Mutating a minibinder against isopentenyl-diphosphate delta-isomerase

The target is isopentenyl-diphosphate delta-isomerase from Bacteroidota, an enzyme that interconverts the five-carbon building blocks of isoprenoids. The binding site spans several strands and the helices and loops beside them, mixing hydrophobic side chains with charged groups and exposed backbone.

Target sequence: MTNEITSSPTVLLVNEHDAVIGTAEKLAVHQSGELHRAFSVLIFNDQGDFLLQKRAPQKYHSGGLWSNSCCGHPSRPDNTADQAEQRLFEEMGFRTALEPLFSFRYHAELPNGLTEHELDHVFTGRYQGQVPFNPDEVCAVRWISADDLGQEIISAPDTFSVWFRMLFERLQQPV

Starting binder, 63 residues: MLKFAAHVRFEDGRKIIYEFKGKSEARSLDNMQAVMKWLDIEEANFIVEDEKGEKRRIILLRQ

The binder meets this site mainly through its second strand and first helix. The strand runs past target residues P100 to F102 and L171 to P174, while the helix reaches from the target's E99 across T124 to the area around F44. All structures and changes in binding described here are computed predictions, not measurements. Each variant is made from the best design so far and compared with it, and its mutations are kept only if it improves on that design.

Q: Thinking about R14P for the binder: is it worth it?

A: Probably not; binding is predicted to fall sharply. R14, on the binder's second strand, rests against the target's Q172 and hydrogen bonds to its backbone. Proline cannot donate that bond and fits poorly in most strands, so the damage may extend to the fold. The variant cannot be placed reliably on the target.

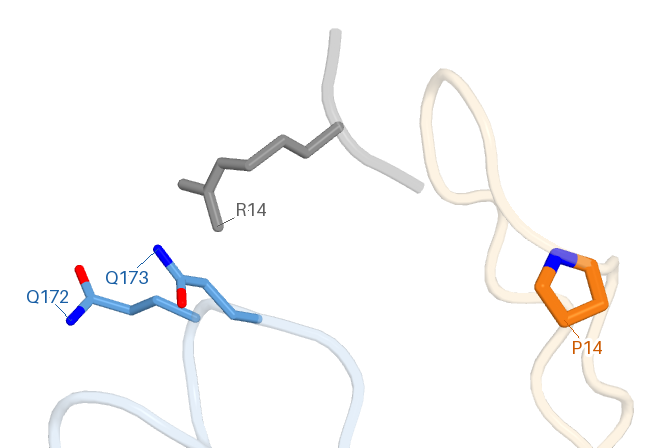
R14P overlaid on the earlier design's pose, with the old side chain in gray, the new one in orange and target residues Q172 and Q173 in blue. Dashes in these pictures mark polar contacts in a single prediction; the text counts only contacts that most of the models share.

Q: Is F20A with N31D a gain-of-affinity combination?

A: No, predicted affinity drops steeply, and no dependable bound structure emerges. The binder's F20 covers target P100 and L101 from the second strand, while its N31 hydrogen bonds from the helix to the side chain and backbone of target T124. Alanine removes the ring, and aspartate trades a hydrogen bond donor for a negative charge. Either could be responsible.

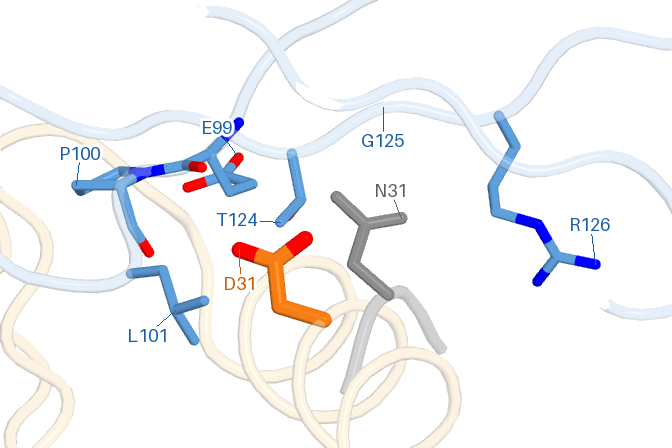
N31D overlaid on the earlier design's pose, near target residues E99, T124 and R126.

Q: Is the variant with A34L and D40F worth pursuing for binding?

A: No, it is expected to bind worse. The binder's A34 sits on the helix against target F44 and R126, where leucine may be too large. D40F removes a negative charge from a binder loop near the target's D147, which sounds helpful but could leave a greasy ring exposed. The variant's placement is uncertain, and the two effects cannot be separated.

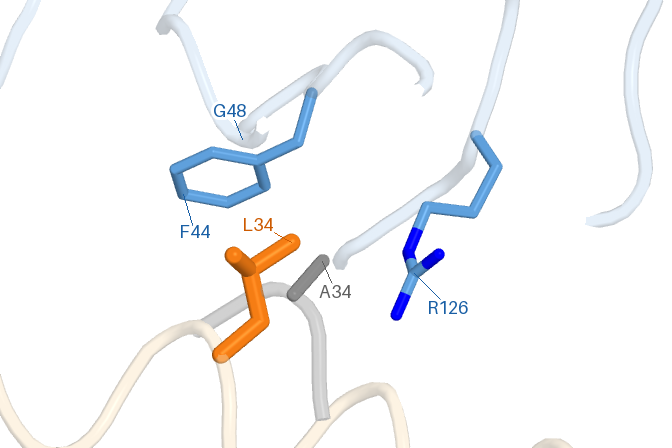
A34L with target residues F44, G48 and R126.

Q: What does G22S do to affinity for the target?

A: It lowers predicted affinity. G22, on the binder's second strand, only grazes target E99 and P100, and the serine variant has no trustworthy pose, so contacts do not explain the loss. Glycine's backbone flexibility may matter in this design.

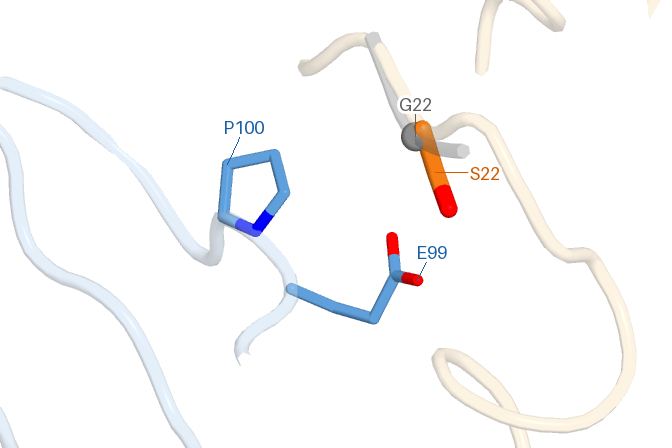
G22S overlaid on the earlier design's pose, beside target residues E99 and P100.

Q: How would you characterise the impact of W38F on the bound state?

A: The bound state is predicted to be stabilised. W38, on the binder's helix, lies in a largely hydrophobic pocket that includes target F44, F50, A146 and F168. Phenylalanine keeps these neighbours and adds target G48, but gives up L149 and a hydrogen bond to the I144 backbone. Next door, the binder's K37 gains a hydrogen bond to the backbone of target D46, suggesting that the smaller ring lets the helix settle more comfortably. W38F is carried forward.

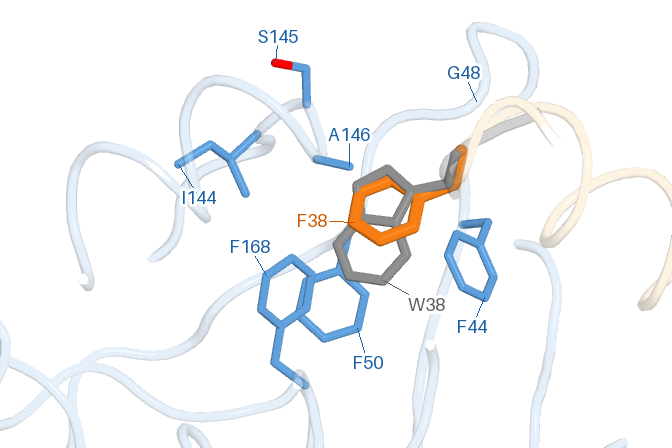
W38F among target residues F44, G48, F50, I144, A146 and F168.

Q: How do Y18V and N31D together alter the interaction between binder and target?

A: The modelled interaction is greatly diminished, with no clear docking position. The binder's Y18 bridges two parts of the site from the second strand, leaning on target L101 and F102 and hydrogen bonding to the L171 backbone. Valine has neither the reach nor the hydroxyl for that job. N31D also puts the bonds to target T124 at risk, so the blame stays open.

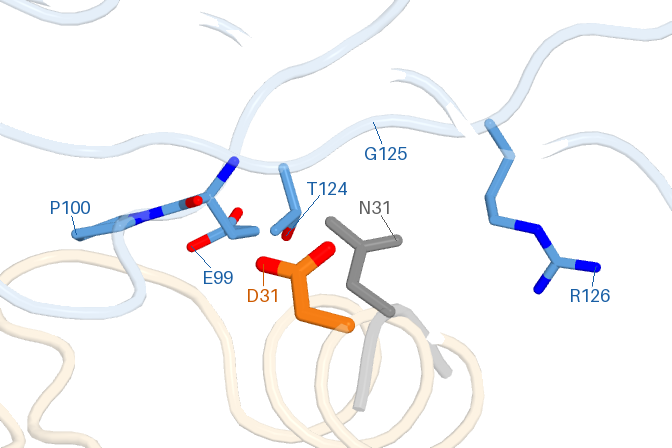
N31D superimposed on the earlier design's pose, with target residues E99, T124, G125 and R126.

Q: Would V8A with S28G be worth making in the binder?

A: Probably not; a large loss of binding is predicted, and the pose is unresolved. V8, on the binder's first strand, has no steady target contact, so shrinking it may loosen the binder's own packing. S28G removes a hydroxyl that bonds to target E99 and puts a flexible glycine in the helix. Both could plausibly weaken the fold.

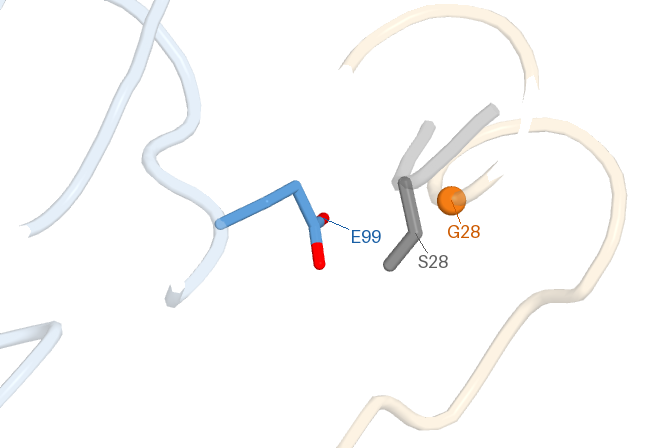
S28G beside target residue E99.

Q: Do A34L and F38H together give a gain in affinity?

A: No, computed affinity is much reduced, and the complex cannot be modelled with confidence. On the binder's helix, leucine may again crowd target F44 and R126, while histidine brings polar nitrogens toward target F44, F50 and F168. Both variants containing A34L fare worse, though neither tests it alone.

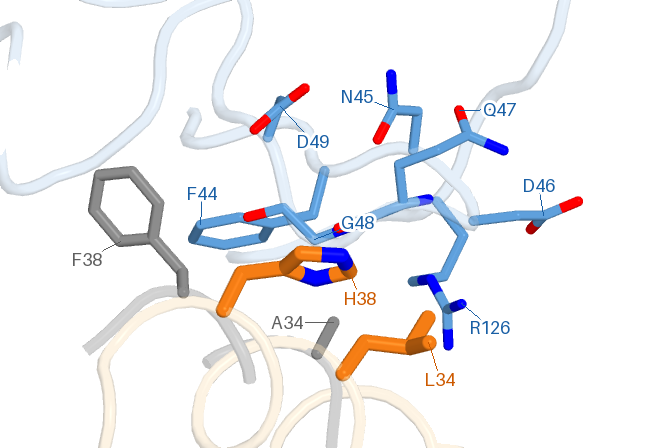
F38H and A34L overlaid on the earlier design's pose, near target residues F44, G48, D49 and R126.

Q: Is the variant with I16K and G22S worth pursuing for binding?

A: Yes, it is predicted to bind far better. On the binder's second strand, I16 simply rests against target Q173 and P174. K16 instead lies along target L171 and hydrogen bonds to the backbones of R170 and Q173. Lysine suits such a spot, since the end of a helix offers free carbonyl oxygens to its charged tip.

The binder's S22 now hydrogen bonds to target E99, while its K23 and S28 lose their bonds to that residue. Since G22S alone is unfavourable in the starting design, I16K is the likelier source of the gain, but it is not isolated and serine may behave differently here. Both mutations join W38F in the best design so far.

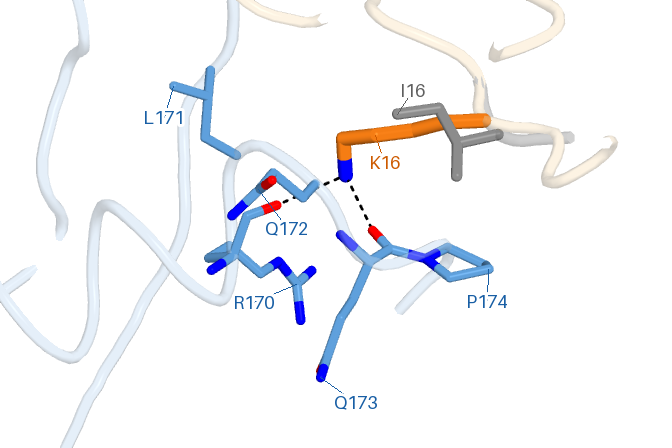
I16K with target residues R170 through P174.

Q: What do F20Y and S24N do to affinity for the target?

A: They raise predicted affinity. The binder's Y20 covers target P100 and L101 just as phenylalanine does, and its loop residue 24 only brushes target E99 as either serine or asparagine. The contacts reveal neither the reason for the gain nor which mutation supplies it. Both are kept.

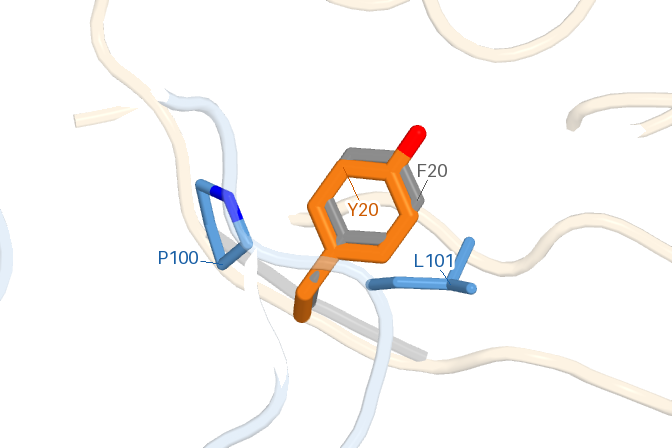
F20Y with target residues P100 and L101.

Q: What is the impact of F38A on the bound state?

A: Its predicted stability is about the same, so F38 stays. Alanine still touches target F44 and G48 but loses F50, S145, A146 and F168. Elsewhere, the binder's K16, Y18 and V35 gain packing against target Q172, L171 and T124 respectively, while its D30 loses a backbone hydrogen bond to target R126. These shifts may offset the missing ring. Filling the pocket seems optional, which fits the idea that tryptophan is too bulky.

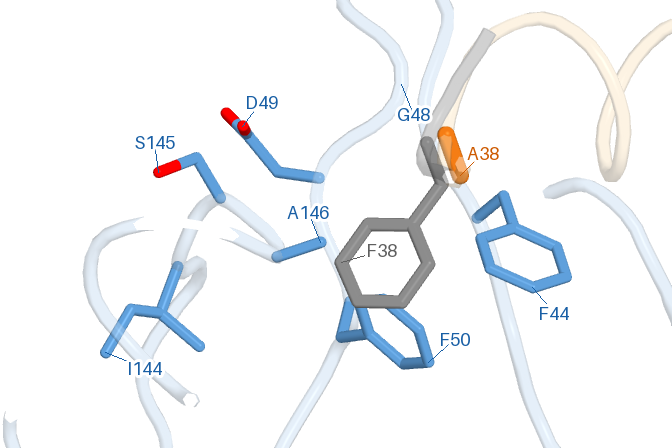
F38A among target residues F44, G48, F50, S145 and A146.

Q: How does Y20I alter the interaction between binder and target?

A: The interaction is predicted to be greatly diminished. Isoleucine still touches target P100 and L101, while at target E99 the binder's S28 regains a hydrogen bond and its N31 loses contact. These modest changes hardly explain so large a drop. A reasonable inference is that a flat aromatic ring fits against proline much better than a branched side chain does.

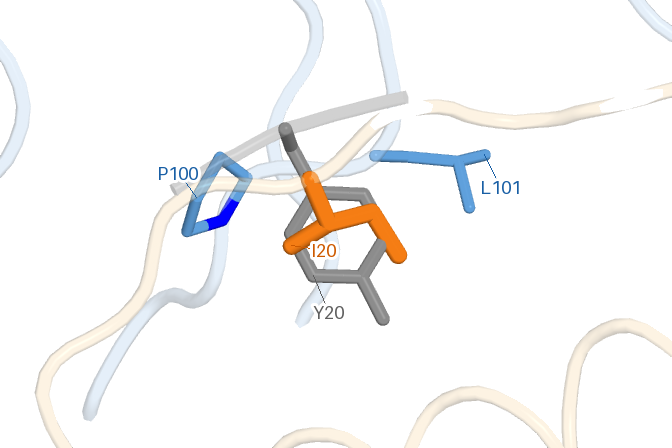
Y20I with target residues P100 and L101.

Q: Thinking about N24H with L39N: is it worth it?

A: Probably not; binding is expected to fall a long way, and no reliable pose is found. L39, on the binder's helix, nestles against target L171 and Q172, and polar asparagine is a poor substitute in such packing. The binder's N24 is only at the fringe of target E99, making L39N the stronger suspect, though this pair cannot prove it.

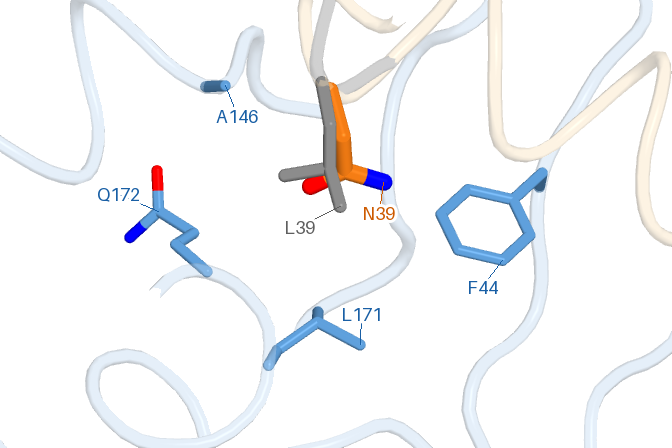
L39N overlaid on the earlier design's pose, with target residues F44, A146, L171 and Q172.

Q: Is N31D with F38M a gain-of-affinity combination?

A: No, it sharply reduces predicted affinity and leaves the binder's position in doubt. Methionine keeps binder position 38 hydrophobic, and even alanine is tolerated there. Suspicion therefore leans toward N31D, which alters the group that bonds to target T124 and sets a negative charge beside target E99. Every variant containing it fares far worse, but always with a second mutation.

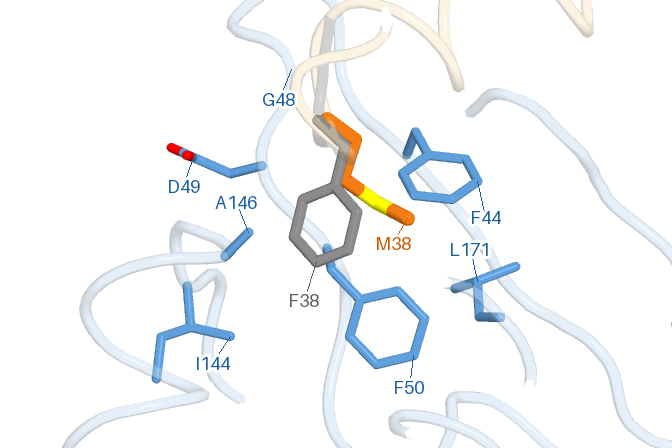
F38M overlaid on the earlier design's pose, near target residues F44, F50, A146 and L171.

Q: Is the variant with A26E and Q33K worth pursuing?

A: Not for binding; essentially no change is predicted. Both positions are on the binder's helix, and neither makes steady contact with the target before or after, which probably explains why they accept charges. The binder's S22 loses its contact with target P100 at no apparent cost. Neither mutation is kept.

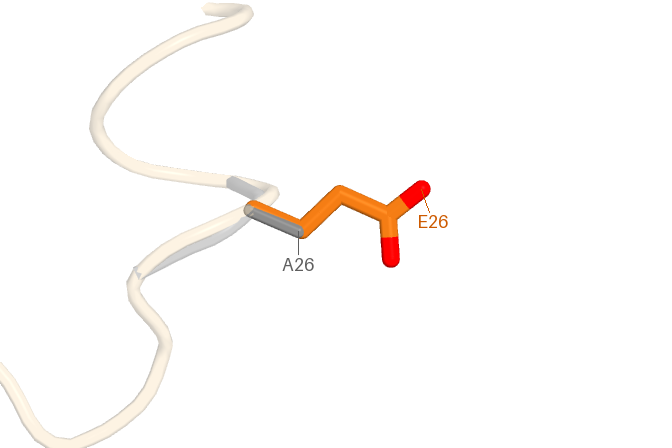
A26E, with no target residue close enough to be drawn.

Q: What do E19V and Y20I do to affinity for the target?

A: They lower predicted affinity substantially. Position 19, on the binder's second strand, only skims target L101 and F102 with either side chain, and I20 still meets target P100 and L101. The shifts around target E99 match those of Y20I alone, and the binder's R14 also loses contact with target P174. Losing the ring is probably enough to explain the result, and strand-friendly valine does not rescue it.

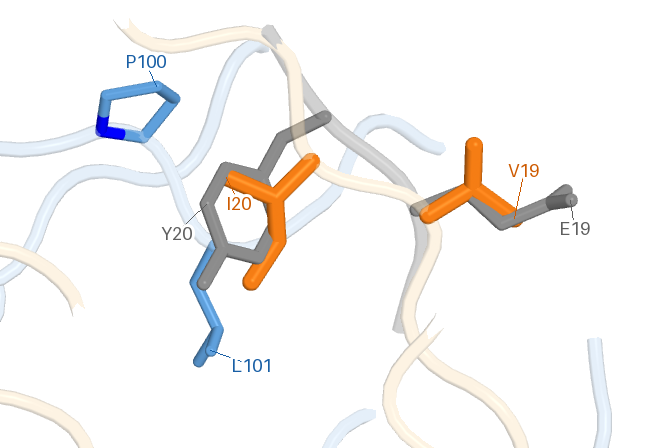
Y20I and E19V with target residues P100 and L101.

The best design overall carries I16K, F20Y, G22S, S24N and W38F, and is predicted to bind far better than the start, with a confidently modelled interface.

Final sequence: MLKFAAHVRFEDGRKKIYEYKSKNEARSLDNMQAVMKFLDIEEANFIVEDEKGEKRRIILLRQ

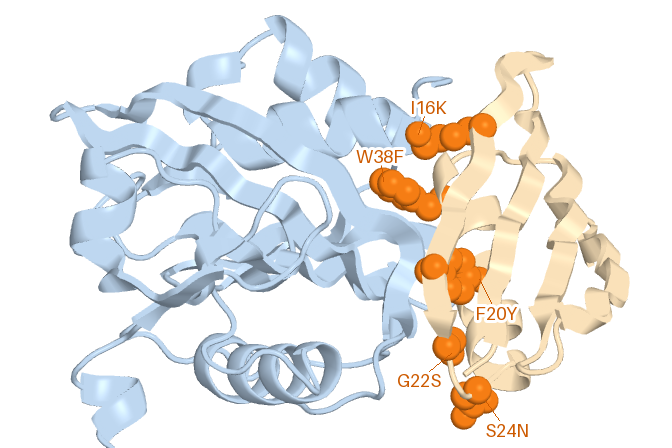
The whole final complex, with the target in pale blue, the binder in pale orange and side chains that differ from the start as orange spheres.

Along the binder's second strand, the predictions favour long hydrogen bond donors, R14, K16 and Y18, reaching the target backbone from R170 to Q173. They also favour an aromatic ring at binder position 20 over target P100 and L101, a preference supported by a single mutation. The binder's S22 can bond to target E99, but it is unfavourable when introduced alone.

On the binder's helix, the favoured arrangement has R27 in a salt bridge with target E99, a neutral amide at 31 for target T124, a small residue at 34 against target F44 and R126, and a hydrophobic one at 39 against target L171. These preferences rest on modelled contacts and paired mutations, so they are less certain. At binder position 38, phenylalanine is preferred to tryptophan and alanine does about as well as phenylalanine, while positions 26 and 33 tolerate a pair of charges. The predictions argue against proline at 14 and isoleucine at 20 and, more tentatively, against a short side chain at 18, glycine at 28, a negative charge at 31, bulk at 34 and polar residues at 38 or 39.